Mutating a minibinder against bacterioferritin

The target is bacterioferritin: MEKAKIIEALNKDRADELAAIIQYMGHHYMAEGMESPAVIEMFKSTAIDEMKHAEMLAERISYLGGEPTTQPSNIKRGGDLRKMIQDDLGSENAAIAQYKEHIKLCAEEGDPTSRTMLEGILSDEEGHADNWETTLGIKK

The starting binder is: QFSLLKMAKEFAEVSVEAFKNHPEIGYSVEDEVQIFVAFVDMLKEEYGSDDDDEEAIEELIKDLKEALEELDEKRQ

Predicted structure:
């Protein structure tokens, strides 16, 4: 196991999760009072899921001897409701691709505990993306 | 495991870092405080809260606002 590689990957995931929390709650705030109350609540409930993911990542990073980042990565804000949903879907799709890469890395490095954790997180992210695709009317 | 105060403290911390690192996005100190309040309100609904939690949350709100105001003043 190359712990440094895994810690680096998990901290990238954590930075992205921290950014997602802020981005999704910002969209919830900006969307308050707009149409589609159920969509507005989805921003907030999705943000809570991302907070749970950020905590899971921090615990695993610490177990491996790393330092969990407190620095969020890029955050998107602004636009109308459709733009907010598109930005959040874009963030979910980027996370899905990155988690698939990091799941492969954990398998290659012989870290099945991290792999299993990331597979659970990936499942949540795919659920989020599916919800937004449905809301946008672009579900396959 | 997950606790209301732990999650609220982390959100406050990350909000400060986002405010510092993304000044161009343009939310005011009051906007950021209200975003935090909305997040905490949902945590209370999901997990419940007691009087000690409520008191700690009020201190977090005060501390968050002060930190953001300090950052905002330095930008001006």
């Amino acid at each position: 196991m190359e712990k440094a590689k895994i810690i680096e990957a998990l901290n990238k995931d954590r930075a992205d999760e921290l950014a997602a929390i802020i981005q999704y709650m910002g969209h919830h705030y900006m969307a308050e009072g707009m149409e589609s109350p159920a969509v507005i609540e989805m921003f907030k409930s999705t943000a809570i899921d991302e907070m749970k993911h950020a905590e899971m990542l921090a615990e695993r990073i610490s177990y491996l001897g790393g330092e969990p980042t407190t620095q969020p990565s890029n955050i998107k804000r602004g636009g109308d409701l459709r733009k907010m949903i598109q930005d959040d879907l874009g963030s979910e799709n980027a996370a899905i691709a990155q988690y698939k890469e990091h799941i492969k890395l954990c398998a290659e490095e012989g870290d099945p505990t991290s792999r299993t954790m990331l597979e659970g997180i990936l499942s949540d992210e795919e659920g989020h993306a599916d919800n937004w695709e449905t809301t946008l009317g672009i579900k396959k | 495991q997950f606790s209301l105060l732990k999650m609220a403290k982390e959100f406050a911390e990350v909000s400060v870092e986002a405010f510092k690192n993304h000044p161009e996005i343009g939310y005011s100190v009051e906007d950021e405080v209200q975003i935090f309040v909305a997040f905490v309100d949902m945590l209370k609904e999901e997990y419940g809260s007691d009087d000690d939690d409520e008191e700690a949350i009020e201190e977090l709100i005060k501390d968050l606002k002060e930190a953001l105001e300090e950052l905002d003043e330095k930008r001006q």

Every structure here is predicted, and every verdict on binding is computed from those models rather than measured.

Trial 1. The binder takes S15->G and Y27->F together, and computed binding drops sharply. In the parent sequence (the best design so far), S15 grazes target I22, while Y27, in a loop, rests against target M30 and R77. The variant cannot be placed reliably on the target. Glycine may loosen the first helix, or the tyrosine hydroxyl may matter.

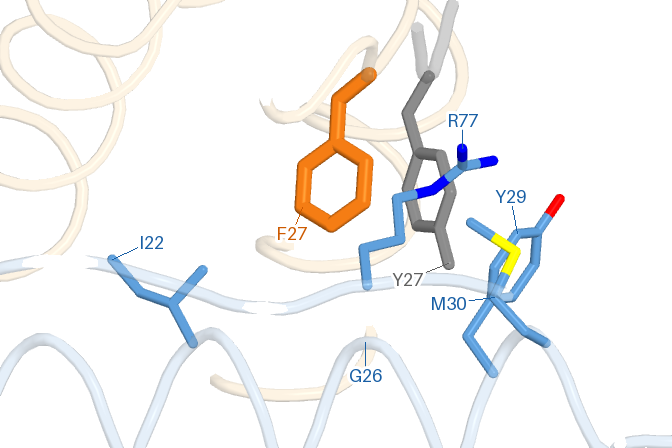
Y27->F near target G26, Y29, M30 and R77, with the old side chain gray, the new one orange and target residues blue. Each close-up shows one of several predicted models, with close polar atoms joined by dashes; the text counts only contacts that most of the models share.

Trial 2. With I35->V and L43->M in the second helix, the design ranks worse. The smaller valine keeps target Y29 but trades M25 for G26, and the new methionine reaches target M51. The binder shifts, separating its F2 from target K52 and breaking its K6 salt bridge to target E55. Either mutation could be responsible.

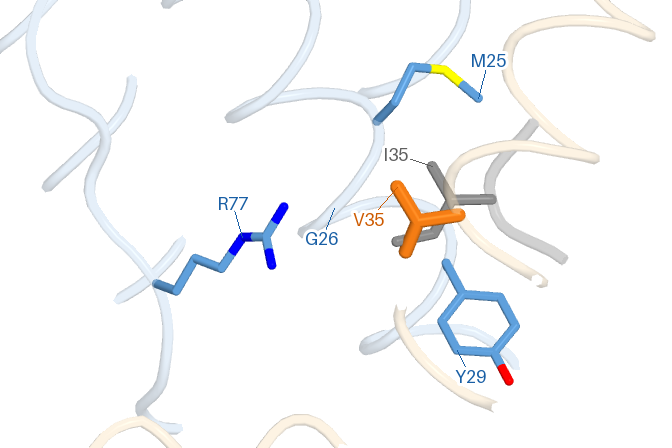
I35->V beside target M25, G26, Y29 and R77.

Trial 3. Y27->Q makes the modelled interaction far weaker. No dependable bound arrangement emerges, which suggests that glutamine cannot replace the broad ring lying against target M30 and R77.

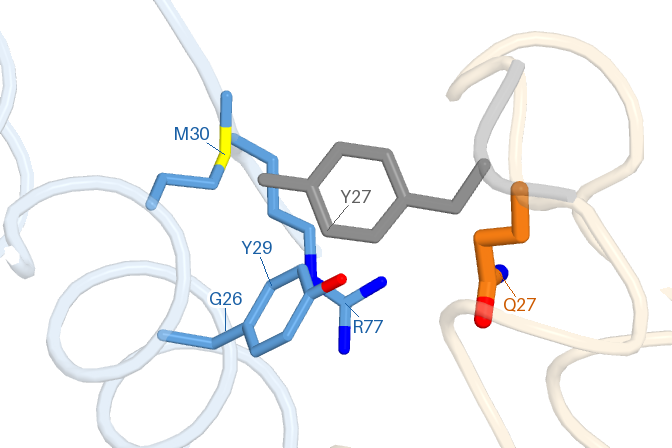
Y27->Q with target G26, Y29, M30 and R77.

Trial 4. Q34->V, in the second helix, is expected to reduce affinity. Both side chains touch target Y29. Elsewhere, binder M7 gains target E55 and binder Y27 gains target G26, while the binder's K6 salt bridge disappears. These mixed changes offer no clear explanation.

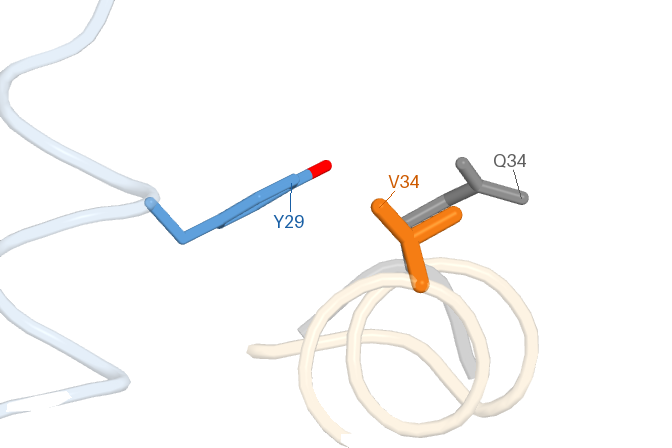
Q34->V next to target Y29.

Trial 5. After Y27->K, computed binding goes down. Lysine finds no lasting partner, and a new hydrogen bond from binder H22 to the backbone of target S73 apparently does not compensate. A flexible, positive side chain is probably a poor substitute for a ring beside target M30 and the positive R77.

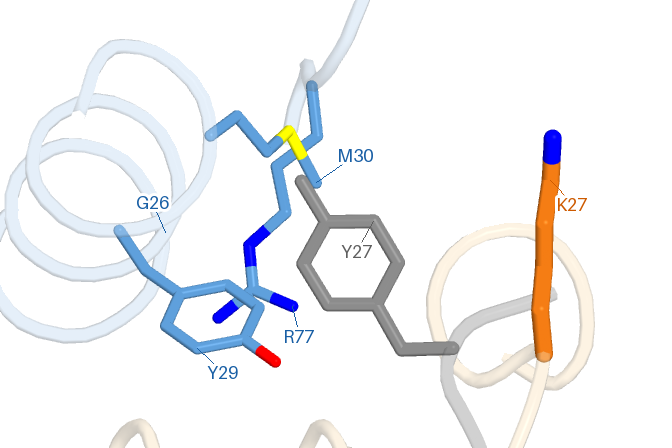
Y27->K with target G26, Y29, M30 and R77.

Trial 6. E17->Q, in the first helix, leaves computed binding about level. Glutamine has the same reach as glutamate, keeps the hydrogen bond and packing with target Q71, and also touches target P72. The charge therefore seems dispensable, but with no gain the parent sequence stays.

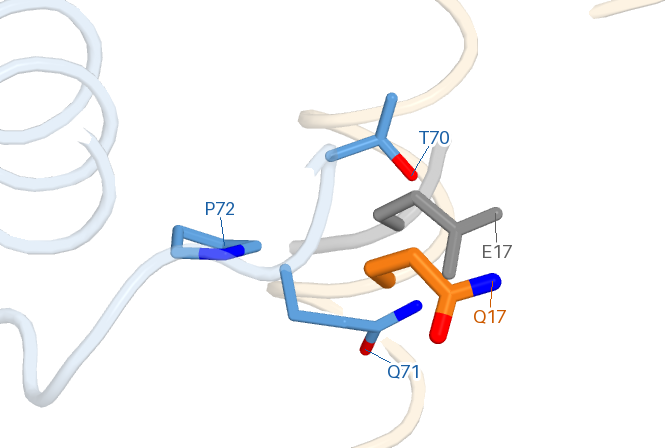
E17->Q beside target T70, Q71 and P72.

Trial 7. E17->D ranks worse. Aspartate, one carbon shorter, still hydrogen-bonds to target Q71 but no longer lies against it, and binder F2 loses target K52. Together with the glutamine result, this suggests that length matters more than charge here.

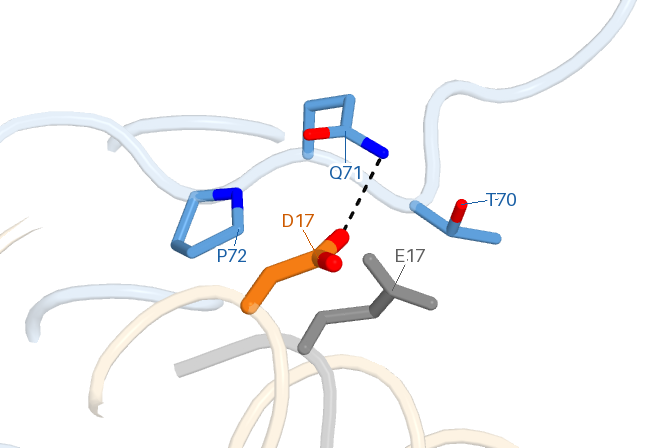
E17->D beside target T70, Q71 and P72.

Trial 8. I35->E sends computed binding steeply down. Glutamate still touches target M25 and hydrogen-bonds to the backbone of target G26, but gives up target Y29. Binder H22, I25 and Y27 also gain hydrogen bonds. The cost of putting a charge in a hydrophobic patch probably outweighs them all.

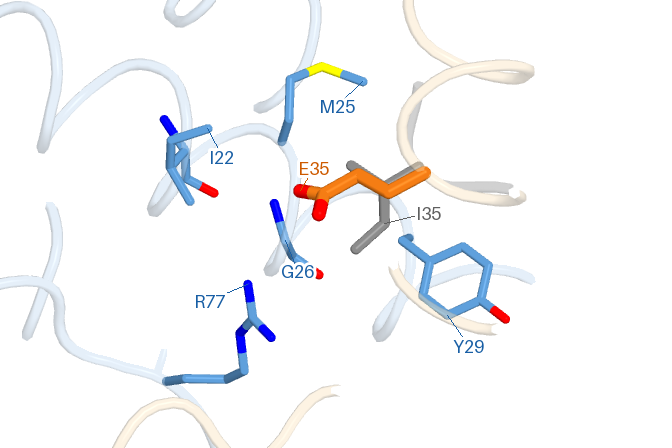
I35->E among target I22, M25, G26, Y29 and R77.

Trial 9. Pairing E10->L with I35->S makes the modelled interaction much weaker, with no trustworthy placement of the binder. Leucine cannot form the salt bridge from the first helix to target R14, and serine offers little nonpolar surface to target M25 and Y29. Both losses may contribute.

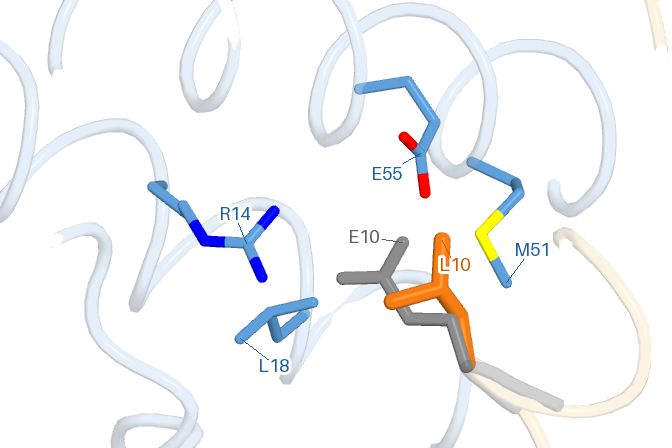
E10->L, with the variant laid onto the parent sequence's pose, near target R14, L18, M51 and E55.

Trial 10. E10->D with I35->Y ranks far worse, and the model again finds no convincing fit. Aspartate keeps the charge but may fall short of target R14, while tyrosine may be too bulky beside target M25 and Y29. The trial cannot separate these possibilities.

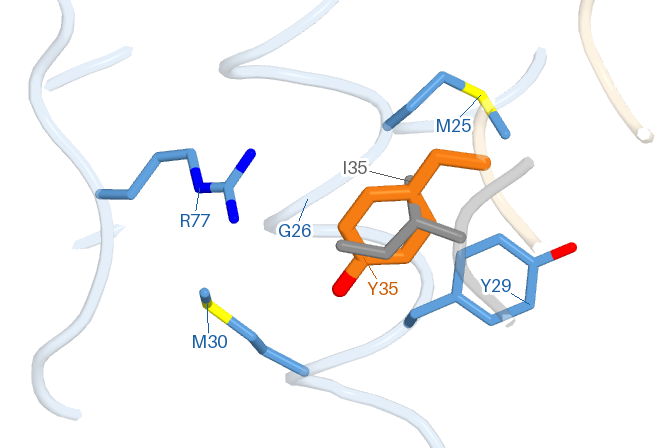
I35->Y among target M25, G26, Y29, M30 and R77.

Trial 11. D31->Y, in the second helix, is expected to reduce affinity greatly. Aspartate both touches and hydrogen-bonds to target Y29, whereas the variant has no reliable docked position. A large ring plausibly disrupts this compact polar contact.

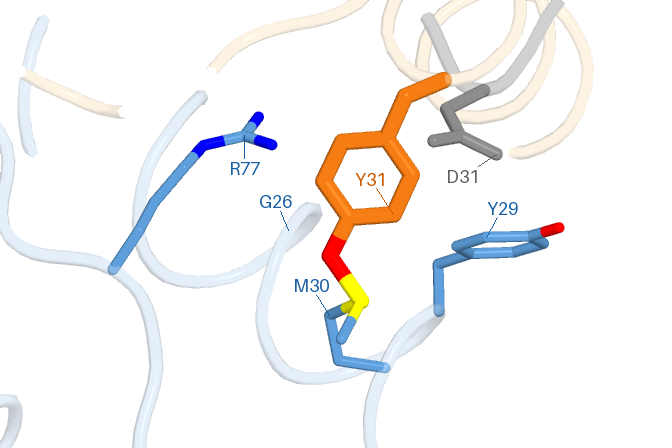
D31->Y near target G26, Y29, M30 and R77.

Trial 12. With F11->Y in the first helix, computed binding goes up. Tyrosine sits against the same target residues as phenylalanine: I21, I22, M25 and M51. An aromatic ring suits this hydrophobic patch, but the contacts do not reveal why the hydroxyl helps. Y11 joins the parent sequence.

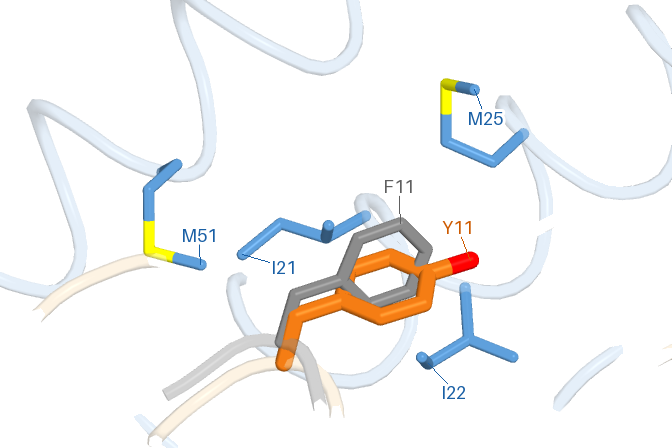
F11->Y against target I21, I22, M25 and M51.

Trial 13. S15->Q ranks about the same as the new parent sequence and is not kept. Glutamine, like serine, only brushes target I22, so its extra length seems to add little, although binder E46 now meets target I48.

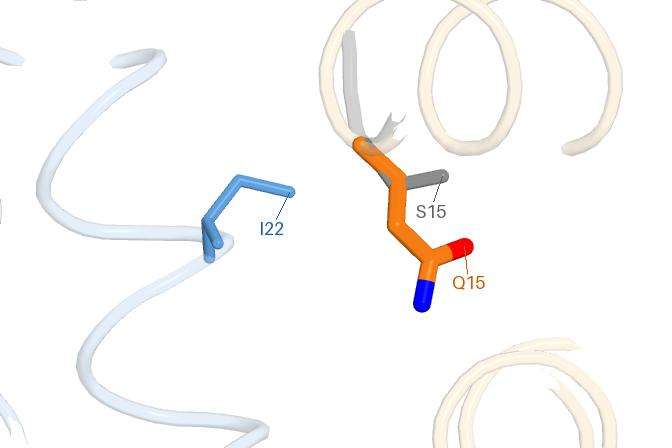
S15->Q next to target I22.

Trial 14. K6->E and V14->Y, both in the first helix, weaken the modelled interaction greatly. Position 6 loses its salt bridge to target E55. Valine nestles among target L18, I22 and P72, but tyrosine retains only I22. The binder shifts, losing hydrogen bonds to target Q71 and Y29. Crowding at 14, charge repulsion at 6, or both could be at work.

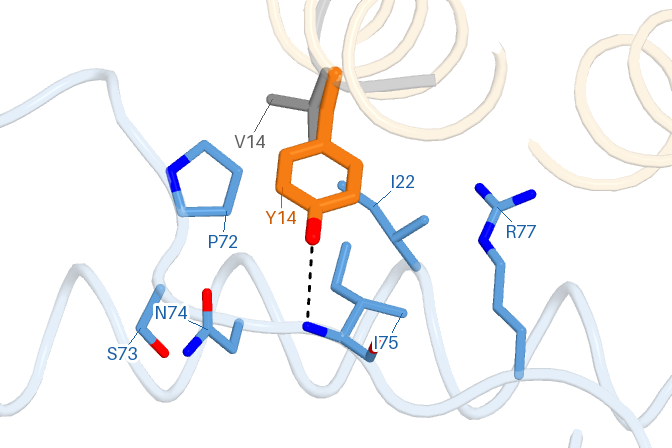
V14->Y, with the old binder laid onto the new pose, near target I22, P72, S73, N74, I75 and R77.

Trial 15. Q1->N leaves computed binding essentially unchanged and is not carried forward. The terminal glutamine only skims target E59 and asparagine has no stable partner, so there seems little to lose.

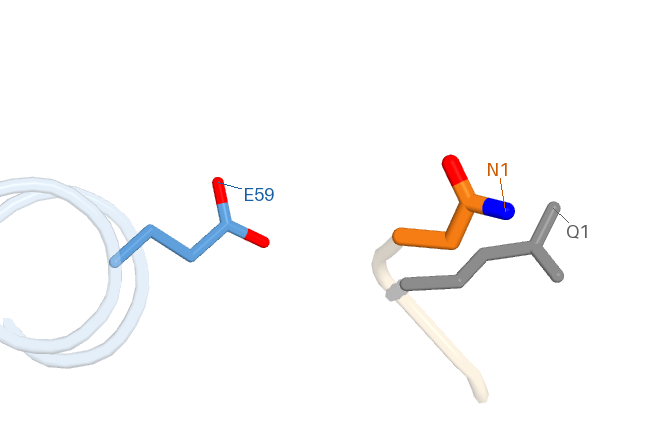
Q1->N near target E59.

Trial 16. With K6->N, the ranking holds steady and the parent sequence stays. The salt bridge to target E55 vanishes without a replacement. Exposed salt bridges often contribute little because water competes for both charges, which may be the case here.

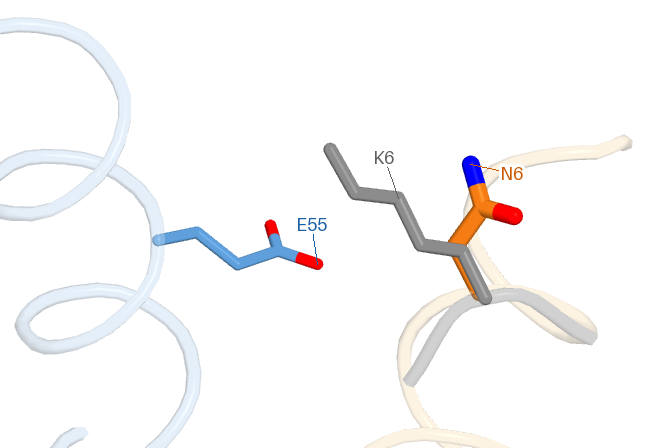
K6->N near target E55.

Trial 17. K6->Y lowers computed binding. Tyrosine only grazes target R14 and E55, binder E17 loses its hydrogen bond to target Q71, and binder L43 parts from target I48. Since asparagine is tolerated, disturbance by the bulky ring is a likelier cause than the missing salt bridge.

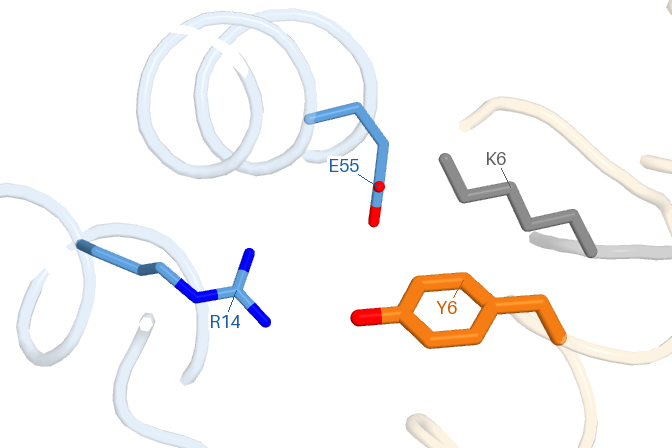
K6->Y beside target R14 and E55.

Trial 18. M7->F, in the first helix, is expected to enhance affinity. Methionine touches only target M51, while phenylalanine also covers target K52 and E55, probably along the nonpolar stems of those charged side chains. Binder F2 additionally reaches target M56. F7 enters the parent sequence.

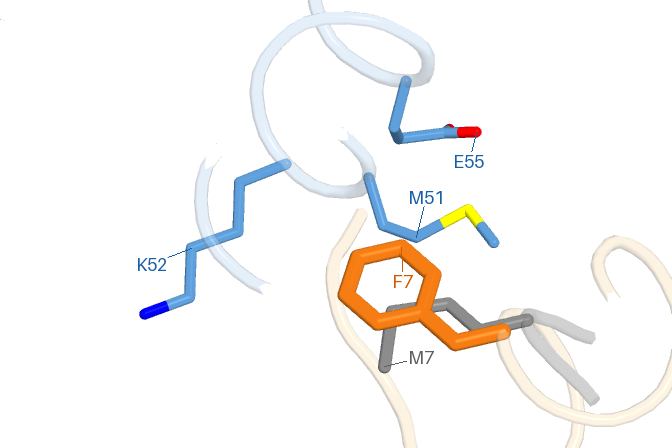
M7->F against target M51, K52 and E55.

Trial 19. I35->M and M42->G make the modelled interaction far stronger, and both are kept. Methionine at 35 retains target M25 and Y29 and adds G26 and R77, perhaps because its unbranched chain follows the surface. Glycine at 42 nearly abandons target K44 and I48, which might let the second helix settle differently. Binder F39 picks up target I21, while binder Y11 loses target M51. Neither mutation is tested alone, so the gain belongs to the pair.

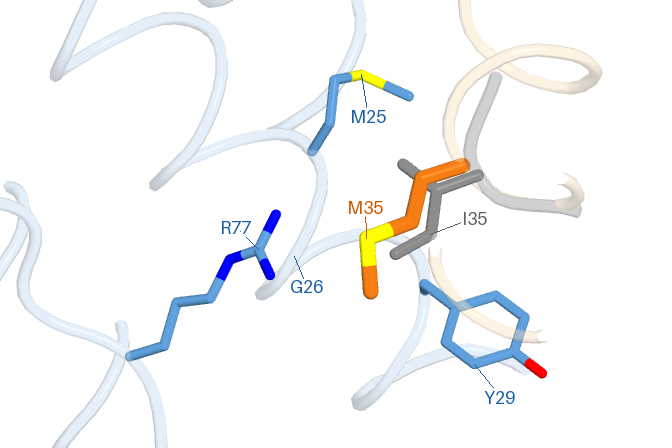
I35->M among target M25, G26, Y29 and R77.

The best design carries M7->F, F11->Y, I35->M and M42->G. It ranks far better than the start, and its interface is predicted with confidence.

Its sequence is: QFSLLKFAKEYAEVSVEAFKNHPEIGYSVEDEVQMFVAFVDGLKEEYGSDDDDEEAIEELIKDLKEALEELDEKRQ

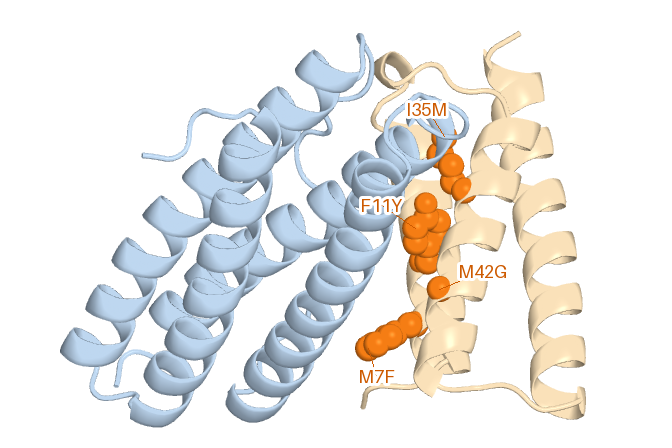
The final complex, with the target pale blue, the binder pale orange and side chains that differ from the start as orange spheres.

The predictions favor a binder that covers the target's hydrophobic surface with well-fitted side chains. On the first helix, that means phenylalanine at 7 over target M51, K52 and E55, tyrosine at 11 on target I21, I22 and M25, and a compact valine at 14 by target L18 and P72. On the second, binder F39 shares the hydrophobic patch, and methionine at 35, paired with glycine at 42, spans target M25 to R77. The binder's loop is best served by tyrosine at 27, against target M30 and R77.

Around this core, the models favor aspartate at 31 for target Y29 and a polar side chain as long as glutamate or glutamine at 17 for target Q71. Salt bridges from binder E10 to target R14 and binder E32 to target R77 persist, though no trial isolates their value. Binder positions 1, 6 and 15 each tolerate a neutral polar replacement. The predictions argue against glutamate at 35, tyrosine at 6 or 31, valine at 34, a shorter side chain at 17 and loss of the ring at 27. Small or aromatic residues at 35 and a large ring at 14 also look risky, although that evidence comes only from paired mutations.